Tuning an antibody against a phage head closure protein

The target is a phage head closure protein from Bacteroidaceae, possibly a single domain of it. The binder is an antibody Fv, numbered sequentially along each chain.

Target sequence: MRAGDLNERVTFQKKTTEKSDFGGSSVTWVDDFSTNATVTFRNGQRLLDSKEIFNQYIFAFYIRIFHKVDESMRIIYDGKKYKILSIYKNKAIQAIEIIGELINE

Starting antibody: VH: QVQLQQPGAEVVKPGASVRLSCKASGYISSLVYTNWVKQRPGQGLEWIGNILPAFGLTNHNEKFKSKATLTADTSSSTAYMQLSSLTSDDSAVYYCARSSPRGYYFAYWGQGTTLTVSS VL: DVQMTQSPASLSVSVGETVTITCRASENVNKFLAWYQQKQGKSPQLLVYAASNLAAGVPSRFSGSGSGTQYSLKINSLQSEDFGSYYCQHFIIHPLTFGSGTKLEIK

The predicted pose of the binder on its target:
Amino acid sequence: MRAGDLNERVTFQKKTTEKSDFGGSSVTWVDDFSTNATVTFRNGQRLLDSKEIFNQYIFAFYIRIFHKVDESMRIIYDGKKYKILSIYKNKAIQAIEIIGELINE
Amino acid sequence: QVQLQQPGAEVVKPGASVRLSCKASGYISSLVYTNWVKQRPGQGLEWIGNILPAFGLTNHNEKFKSKATLTADTSSSTAYMQLSSLTSDDSAVYYCARSSPRGYYFAYWGQGTTLTVSS
Amino acid sequence: DVQMTQSPASLSVSVGETVTITCRASENVNKFLAWYQQKQGKSPQLLVYAASNLAAGVPSRFSGSGSGTQYSLKINSLQSEDFGSYYCQHFIIHPLTFGSGTKLEIK
């Protein structure tokens, strides 16, 4: 992967669990690291299932291979949140390839 | 719906080379990998390598690095695998398989090409 | 390279029985693991992806489970169309190694 191909900025977040004032637990997302990436669109299709419409937008994110990423993290890109579906280390291009699905709010 | 089309059979002589094809019909993205898999008669599956056409990127199982050359023609939606210096050990069924847009598992498989290397 | 150890190598079972097939990876594959079914003379077909998600059209009698290095495929109430070979495969780093396979035969 050439350095010039990493022209987008992404942030990886981790879950944290904190005890609330009411004795329960809450989940908070905190930034872990930010890095340059190549971001490519893979698939976008509206799906009708049980008379509901799903928007499924799938992107591939390419980052340098030295980062530590796992499936429990999420990606922030262009103000949007992405659930990590798959991670593949590609030694030939020295990159981690990550499939992310846009989280609809 | 994606379908992967492969020739059914190829018969070649030892020492020759052969180029196997895998043509996609329906929608296919140059941003997903095409994989190649070997299966000898009565044996399991061996991953040979893959290609990502958008970047001209290939990855190989080291066992097959000198045996197989992977290429693709995006204008015809066709991936190719050339096998060189053929021996009887190369007689097998060769599958192409494409990953899902949602991951790297092999969601779509061709029907396989049976390669017979005989004198 | 990540090695995939699959067991058993073969099973002889009757229709209606429950079968469990296991797959052990030599290192953590983080649930990036798939199961394939291959019927005699046919190409493999995806059954399970991401360790536990059923592919489209796969009957609910199939289930995948596991994490880390240990994964299982379970077939409840086996049907006659389920006989064939089953393979696991990981997708964390190349080479994308398959398990050695499990042949499921009619008793």

The site centers on the target strand from Leu85 to Asn90, with Arg42, Glu97 and Ile99 on other strands and Lys91 in a loop. Every structure and effect described here is computed, not measured. Each mutant is compared with the parent sequence, meaning the best design so far.

1. Is heavy-chain S100L harmful or helpful to the complex? Harmful, the prediction says. Ser100 in CDR-H3 only grazes target Arg42, and with leucine the antibody has no reliable placement. The position may lack room for a larger side chain, though that faint contact explains little.

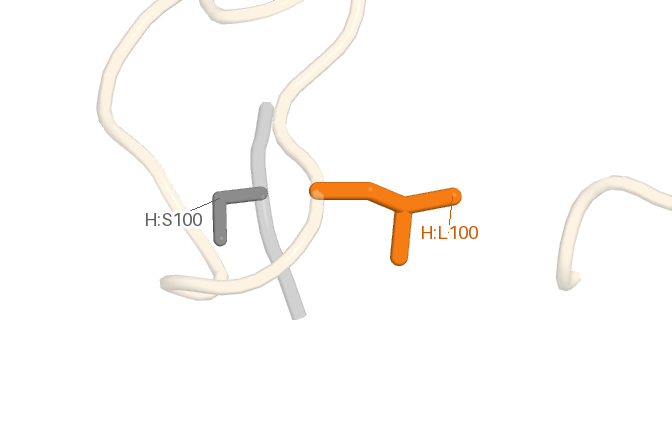
Heavy-chain S100L overlaid on the parent's pose, with the old side chain gray, the new one orange and no target residue (blue in other close-ups) near enough to draw. In every panel, a dashed line is a polar contact in that particular model; the text follows the consensus of the predictions, so the two can differ.

2. Is heavy-chain R102L a gain, a loss or neutral for binding? A predicted loss. This CDR-H3 arginine forms a salt bridge with target Glu101, hydrogen-bonds to Gln56 and leans on Leu85. Leucine can make neither polar interaction, which may be why no convincing pose emerges in this background.

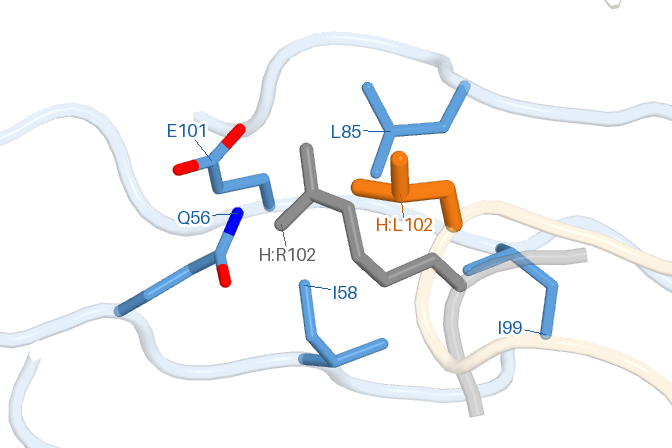
Heavy-chain R102L with target Gln56, Ile58, Leu85, Ile99 and Glu101.

3. If we make light-chain F32M, do we lose affinity? No, we are predicted to gain it. Methionine in CDR-L1 covers target Ser86 and Ile87, as phenylalanine does, but its flexibility may let its neighbors settle. Light-chain Lys31 now reaches target Glu71, heavy-chain Tyr104 meets target Ile87, and heavy-chain Asn50 hydrogen-bonds to target Tyr88. This mutant becomes the parent sequence.

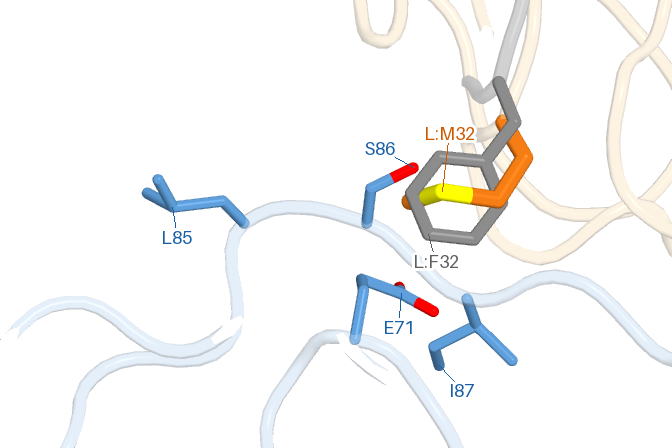
Light-chain F32M with target Glu71, Leu85, Ser86 and Ile87.

4. True or false: heavy-chain R102L would outperform this new parent? False, it is predicted to underperform badly. Arginine still touches target Leu85 and pairs with Glu101, and replacing it again leaves the pose uncertain. Light-chain Met32 is not enough to make leucine acceptable here.

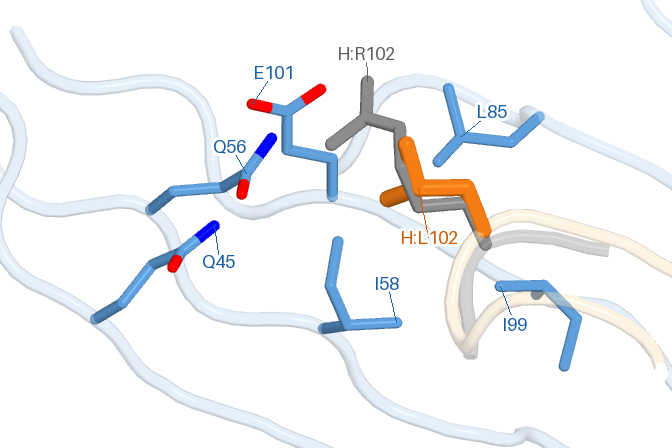
Heavy-chain R102L with target Gln45, Gln56, Ile58, Leu85, Ile99 and Glu101.

5. Imagine adding heavy-chain S100T/Y104W and light-chain I93P. How would affinity compare? It is predicted to be far lower, with no dependable pose. Heavy-chain Tyr104 lies across target Ser86 to Tyr88 and Ile99 and hydrogen-bonds to Glu97, while light-chain Ile93 rests against target Lys89 and Lys91. Tryptophan could crowd the strand, proline could distort CDR-L3, and threonine adds bulk where leucine fared poorly. We cannot separate these effects.

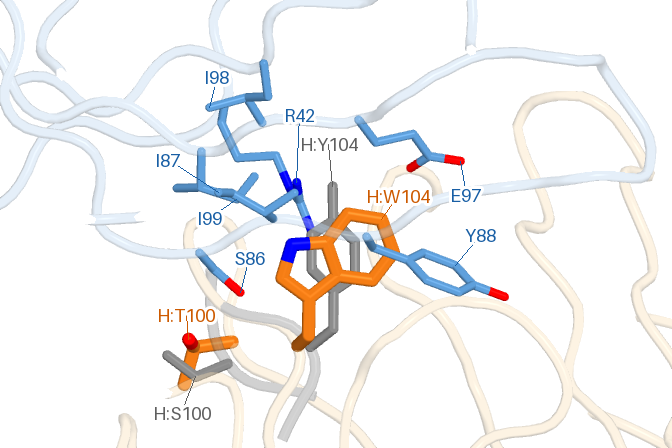
Heavy-chain S100T/Y104W overlaid on the parent's pose, with target Arg42, Ser86, Ile87, Tyr88, Glu97 and Ile99.

6. Is heavy-chain R102L with light-chain N30Y/F91Y harmful or helpful? Helpful, by prediction, and all three changes are kept. Heavy-chain Leu102 trades the salt bridge for nonpolar contact with target Ile58 and Leu85. Light-chain Tyr30 stays against target Asp70 without asparagine's hydrogen bond to the Val69 backbone, and light-chain residue 91 still only skims the central strand. Since R102L alone loses twice, one or both tyrosines apparently make it workable, though the contacts do not show how.

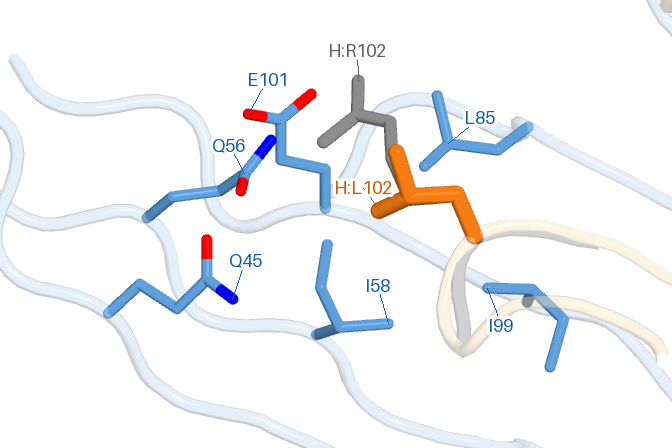
Heavy-chain R102L with target Gln45, Gln56, Ile58, Leu85, Ile99 and Glu101.

7. How would you label heavy-chain L102I with light-chain K31L/I92P: gain, loss or neutral? A large predicted loss, with the pose unresolved. Light-chain Ile92 shares a backbone hydrogen bond with target Lys89, and proline, lacking an amide hydrogen, could disrupt that pairing. The mutant also removes the positive charge beside target Glu71 and reshapes the side chain facing target Ile58 and Leu85. Any of these could contribute.

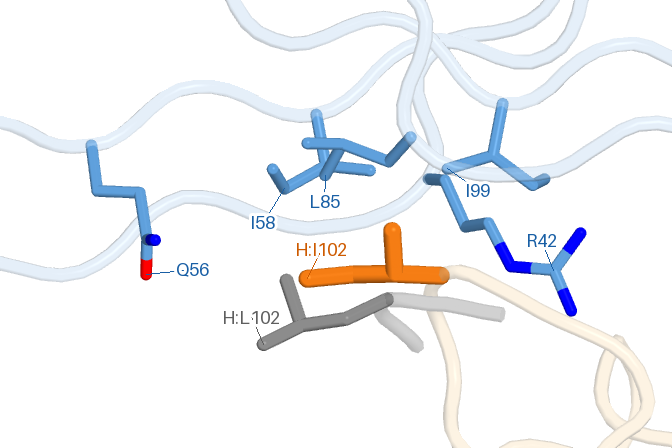
Heavy-chain L102I overlaid on the parent's pose, with target Arg42, Gln56, Ile58, Leu85 and Ile99.

8. Does heavy-chain S30L/P101I/Y104H cost us affinity? No, predicted affinity rises, giving a new parent sequence. On the heavy chain, Ile101 gives up proline's backbone bond to target Arg42 but keeps Asn43 and reaches Phe54, a suitable nonpolar partner. His104 covers less than tyrosine yet retains target Tyr88 and the hydrogen bond to Glu97. The backbone bond to target Ser86 passes from heavy-chain residue 104 to Leu102, while heavy-chain Leu30 makes no lasting contact. Credit belongs to the set.

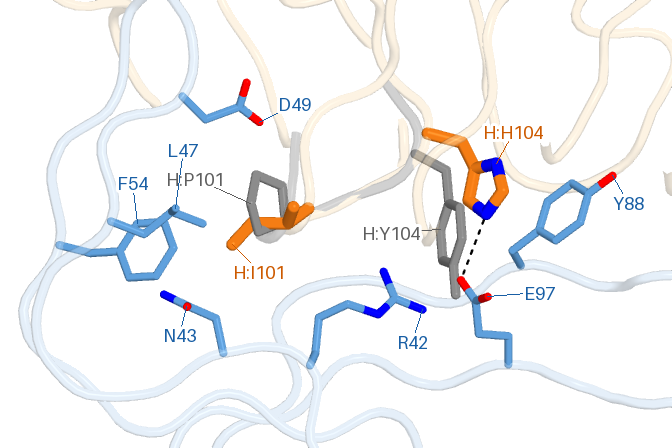
Heavy-chain P101I/Y104H with target Arg42, Asn43, Leu47, Asp49, Phe54, Tyr88 and Glu97.

9. True or false: heavy-chain L31F/I101K with light-chain Y49I would beat the parent? False, it is predicted to fall far behind and has no trustworthy pose. Lysine brings charge to the spot where isoleucine meets target Phe54, and phenylalanine enlarges the side chain against target Arg42. Light-chain Tyr49, a framework residue, does not steadily touch the target but might support the loops. The culprit remains unknown.

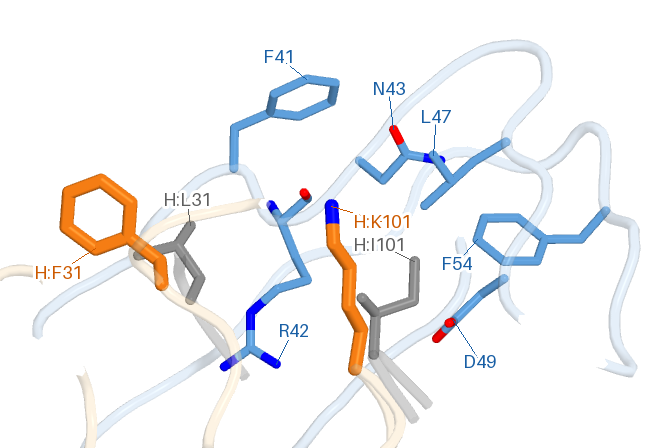
Heavy-chain L31F/I101K overlaid on the parent's pose, with target Phe41, Arg42, Asn43, Leu47, Asp49 and Phe54.

10. Picture the parent with only light-chain H94Y. How does its affinity compare? Far lower, according to the prediction. This CDR-L3 histidine hydrogen-bonds to target Tyr88 and sits against Lys91, whereas tyrosine yields no settled complex. The longer side chain probably overfills the space or misplaces its polar group.

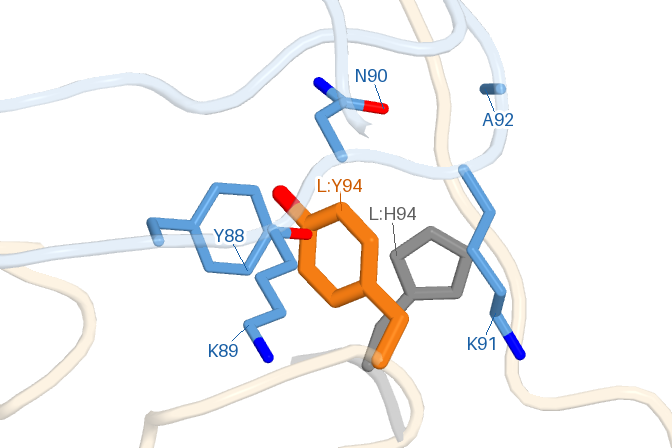
Light-chain H94Y overlaid on the parent's pose, with target Tyr88 through Ala92.

11. Is light-chain M32F harmful or helpful now? Harmful, as modelled. Phenylalanine touches more of the target, adding Glu71 and Leu85 to Ser86 and Ile87. However, light-chain Lys31 loses target Glu71, and heavy-chain Leu102 loses its backbone bond to target Ser86. The rigid ring seems to gain contacts at its neighbors' expense.

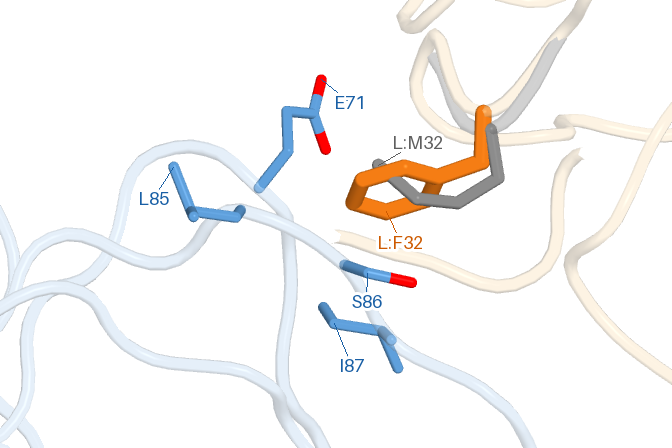
Light-chain M32F with target Glu71, Leu85, Ser86 and Ile87.

12. Gain, loss or neutral: heavy-chain H104N/A107L with light-chain I92F? A large predicted loss, leaving no credible pose. Asparagine may be too short to serve target Tyr88 and Glu97 as histidine does, and phenylalanine may crowd target Ile87 beside the backbone pairing with Lys89. Heavy-chain Ala107 merely brushes target Lys51. This mutant cannot apportion the blame.

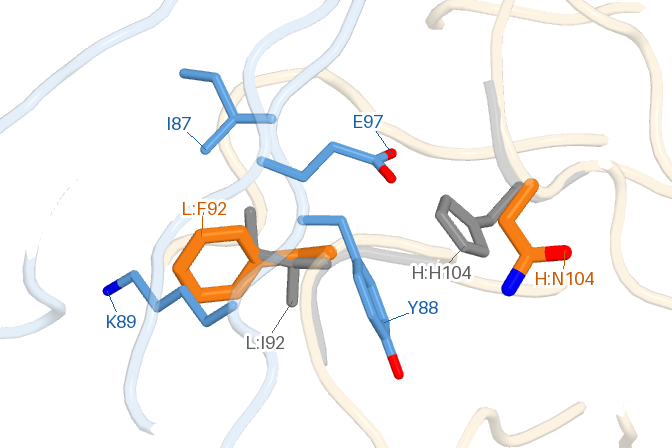
Heavy-chain H104N and light-chain I92F overlaid on the parent's pose, with target Ile87, Tyr88, Lys89 and Glu97.

13. If we make heavy-chain L31P and light-chain Y30N/H94S, do we lose affinity? No, predicted affinity is roughly kept, and the parent stays. Light-chain Ser94 preserves the hydrogen bond to target Tyr88 and adds a backbone-mediated one with Lys91. Light-chain Asn30 hydrogen-bonds to target Glu71 where tyrosine leaned on Asp70, while heavy-chain Pro31 nearly lets go of target Arg42. Gains and losses may cancel.

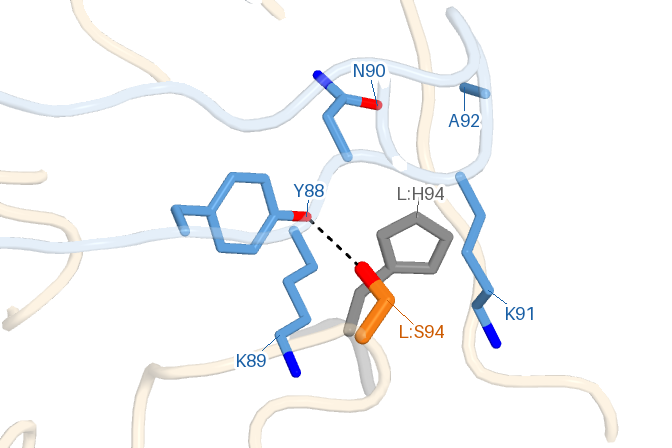
Light-chain H94S with target Tyr88 through Ala92.

14. True or false: heavy-chain A107L alone would outperform the parent? False, the two are predicted to roughly tie, so alanine remains. A glancing contact with target Lys51 gives way to equally faint ones with Leu47 and Leu48. This suggests a peripheral position, and points to the other changes in mutant 12.

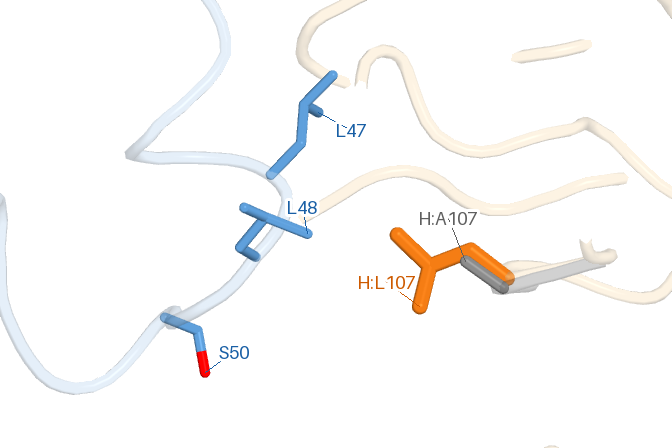
Heavy-chain A107L with target Leu47, Leu48 and Ser50.

15. Imagine heavy-chain L31Y/N59K/A107V. Where would its affinity stand? Lower than the parent's, by prediction. On the heavy chain, Tyr31 still meets target Arg42, Lys59 remains marginal near target Tyr88, Asn90 and Ala92, and Val107 settles against target Lys51 and Glu52. But heavy-chain His104 loses its hydrogen bond to target Glu97, which may outweigh the added packing.

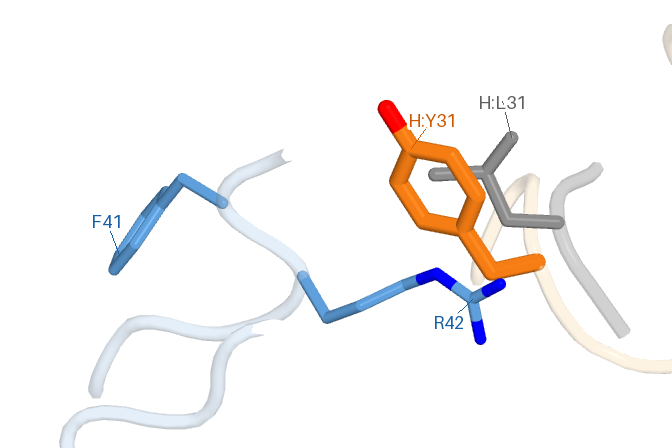
Heavy-chain L31Y with target Phe41 and Arg42.

16. Is heavy-chain L102W/A107N with light-chain Y30H harmful or helpful? Very harmful in the prediction, with no firm pose. Heavy-chain Leu102 fits against target Phe54 and Ile58 while its backbone bonds to Ser86, and tryptophan may be too large there. The changes beside target Lys51 and Asp70 could also contribute.

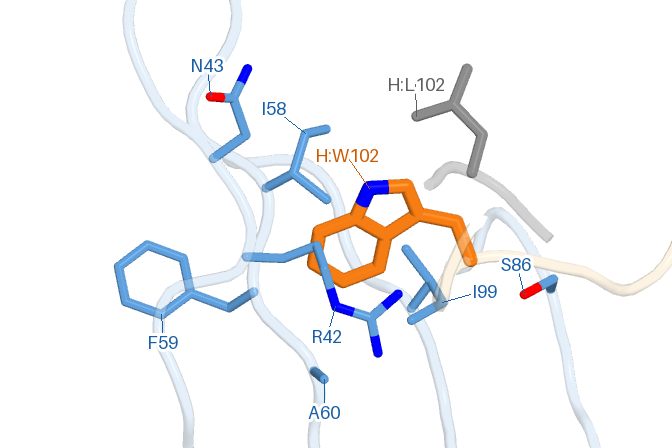
Heavy-chain L102W overlaid on the parent's pose, with target Arg42, Asn43, Ile58, Phe59, Ala60, Ser86 and Ile99.

The best design is mutant 8, which carries heavy-chain S30L/P101I/R102L/Y104H and light-chain N30Y/F32M/F91Y. It has a confidently modelled interface and is predicted to bind far better than the start.

Final antibody: VH: QVQLQQPGAEVVKPGASVRLSCKASGYISLLVYTNWVKQRPGQGLEWIGNILPAFGLTNHNEKFKSKATLTADTSSSTAYMQLSSLTSDDSAVYYCARSSILGHYFAYWGQGTTLTVSS VL: DVQMTQSPASLSVSVGETVTITCRASENVYKMLAWYQQKQGKSPQLLVYAASNLAAGVPSRFSGSGSGTQYSLKINSLQSEDFGSYYCQHYIIHPLTFGSGTKLEIK

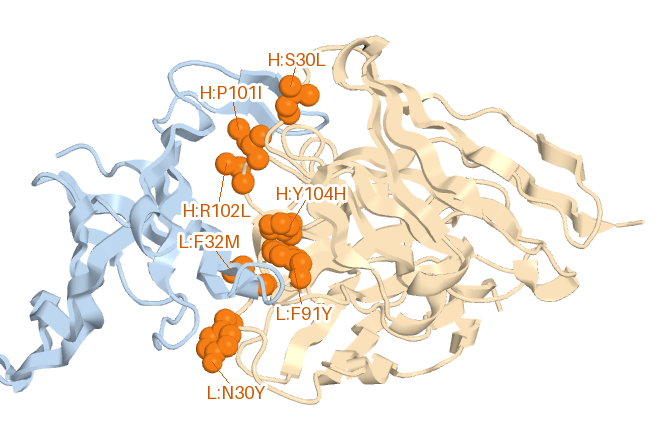
The final complex, with the target pale blue, the antibody pale orange and side chains that differ from the start as orange spheres.

The predictions favor a binder that grips the target's central strand through backbone hydrogen bonds, from heavy-chain Leu102 to target Ser86 and from light-chain Ile92 to target Lys89. They favor medium-sized nonpolar side chains at heavy-chain 101 and 102, facing target Phe54 and Ile58, although Leu102 succeeds only once the light-chain tyrosines accompany it. Light-chain 32 does better with flexible methionine than phenylalanine, leaving light-chain Lys31 against target Glu71. Compact hydrogen-bonding side chains suit the polar spots: histidine at heavy-chain 104 for target Glu97, and histidine or perhaps serine at light-chain 94 for target Tyr88.

The predictions argue against leucine at heavy-chain 100, tyrosine at light-chain 94, and removing heavy-chain Arg102 in isolation. Less certainly, because these changes come only in groups, they discourage tryptophan at heavy-chain 102 or 104, charge at heavy-chain 101, and proline at light-chain 92 or 93.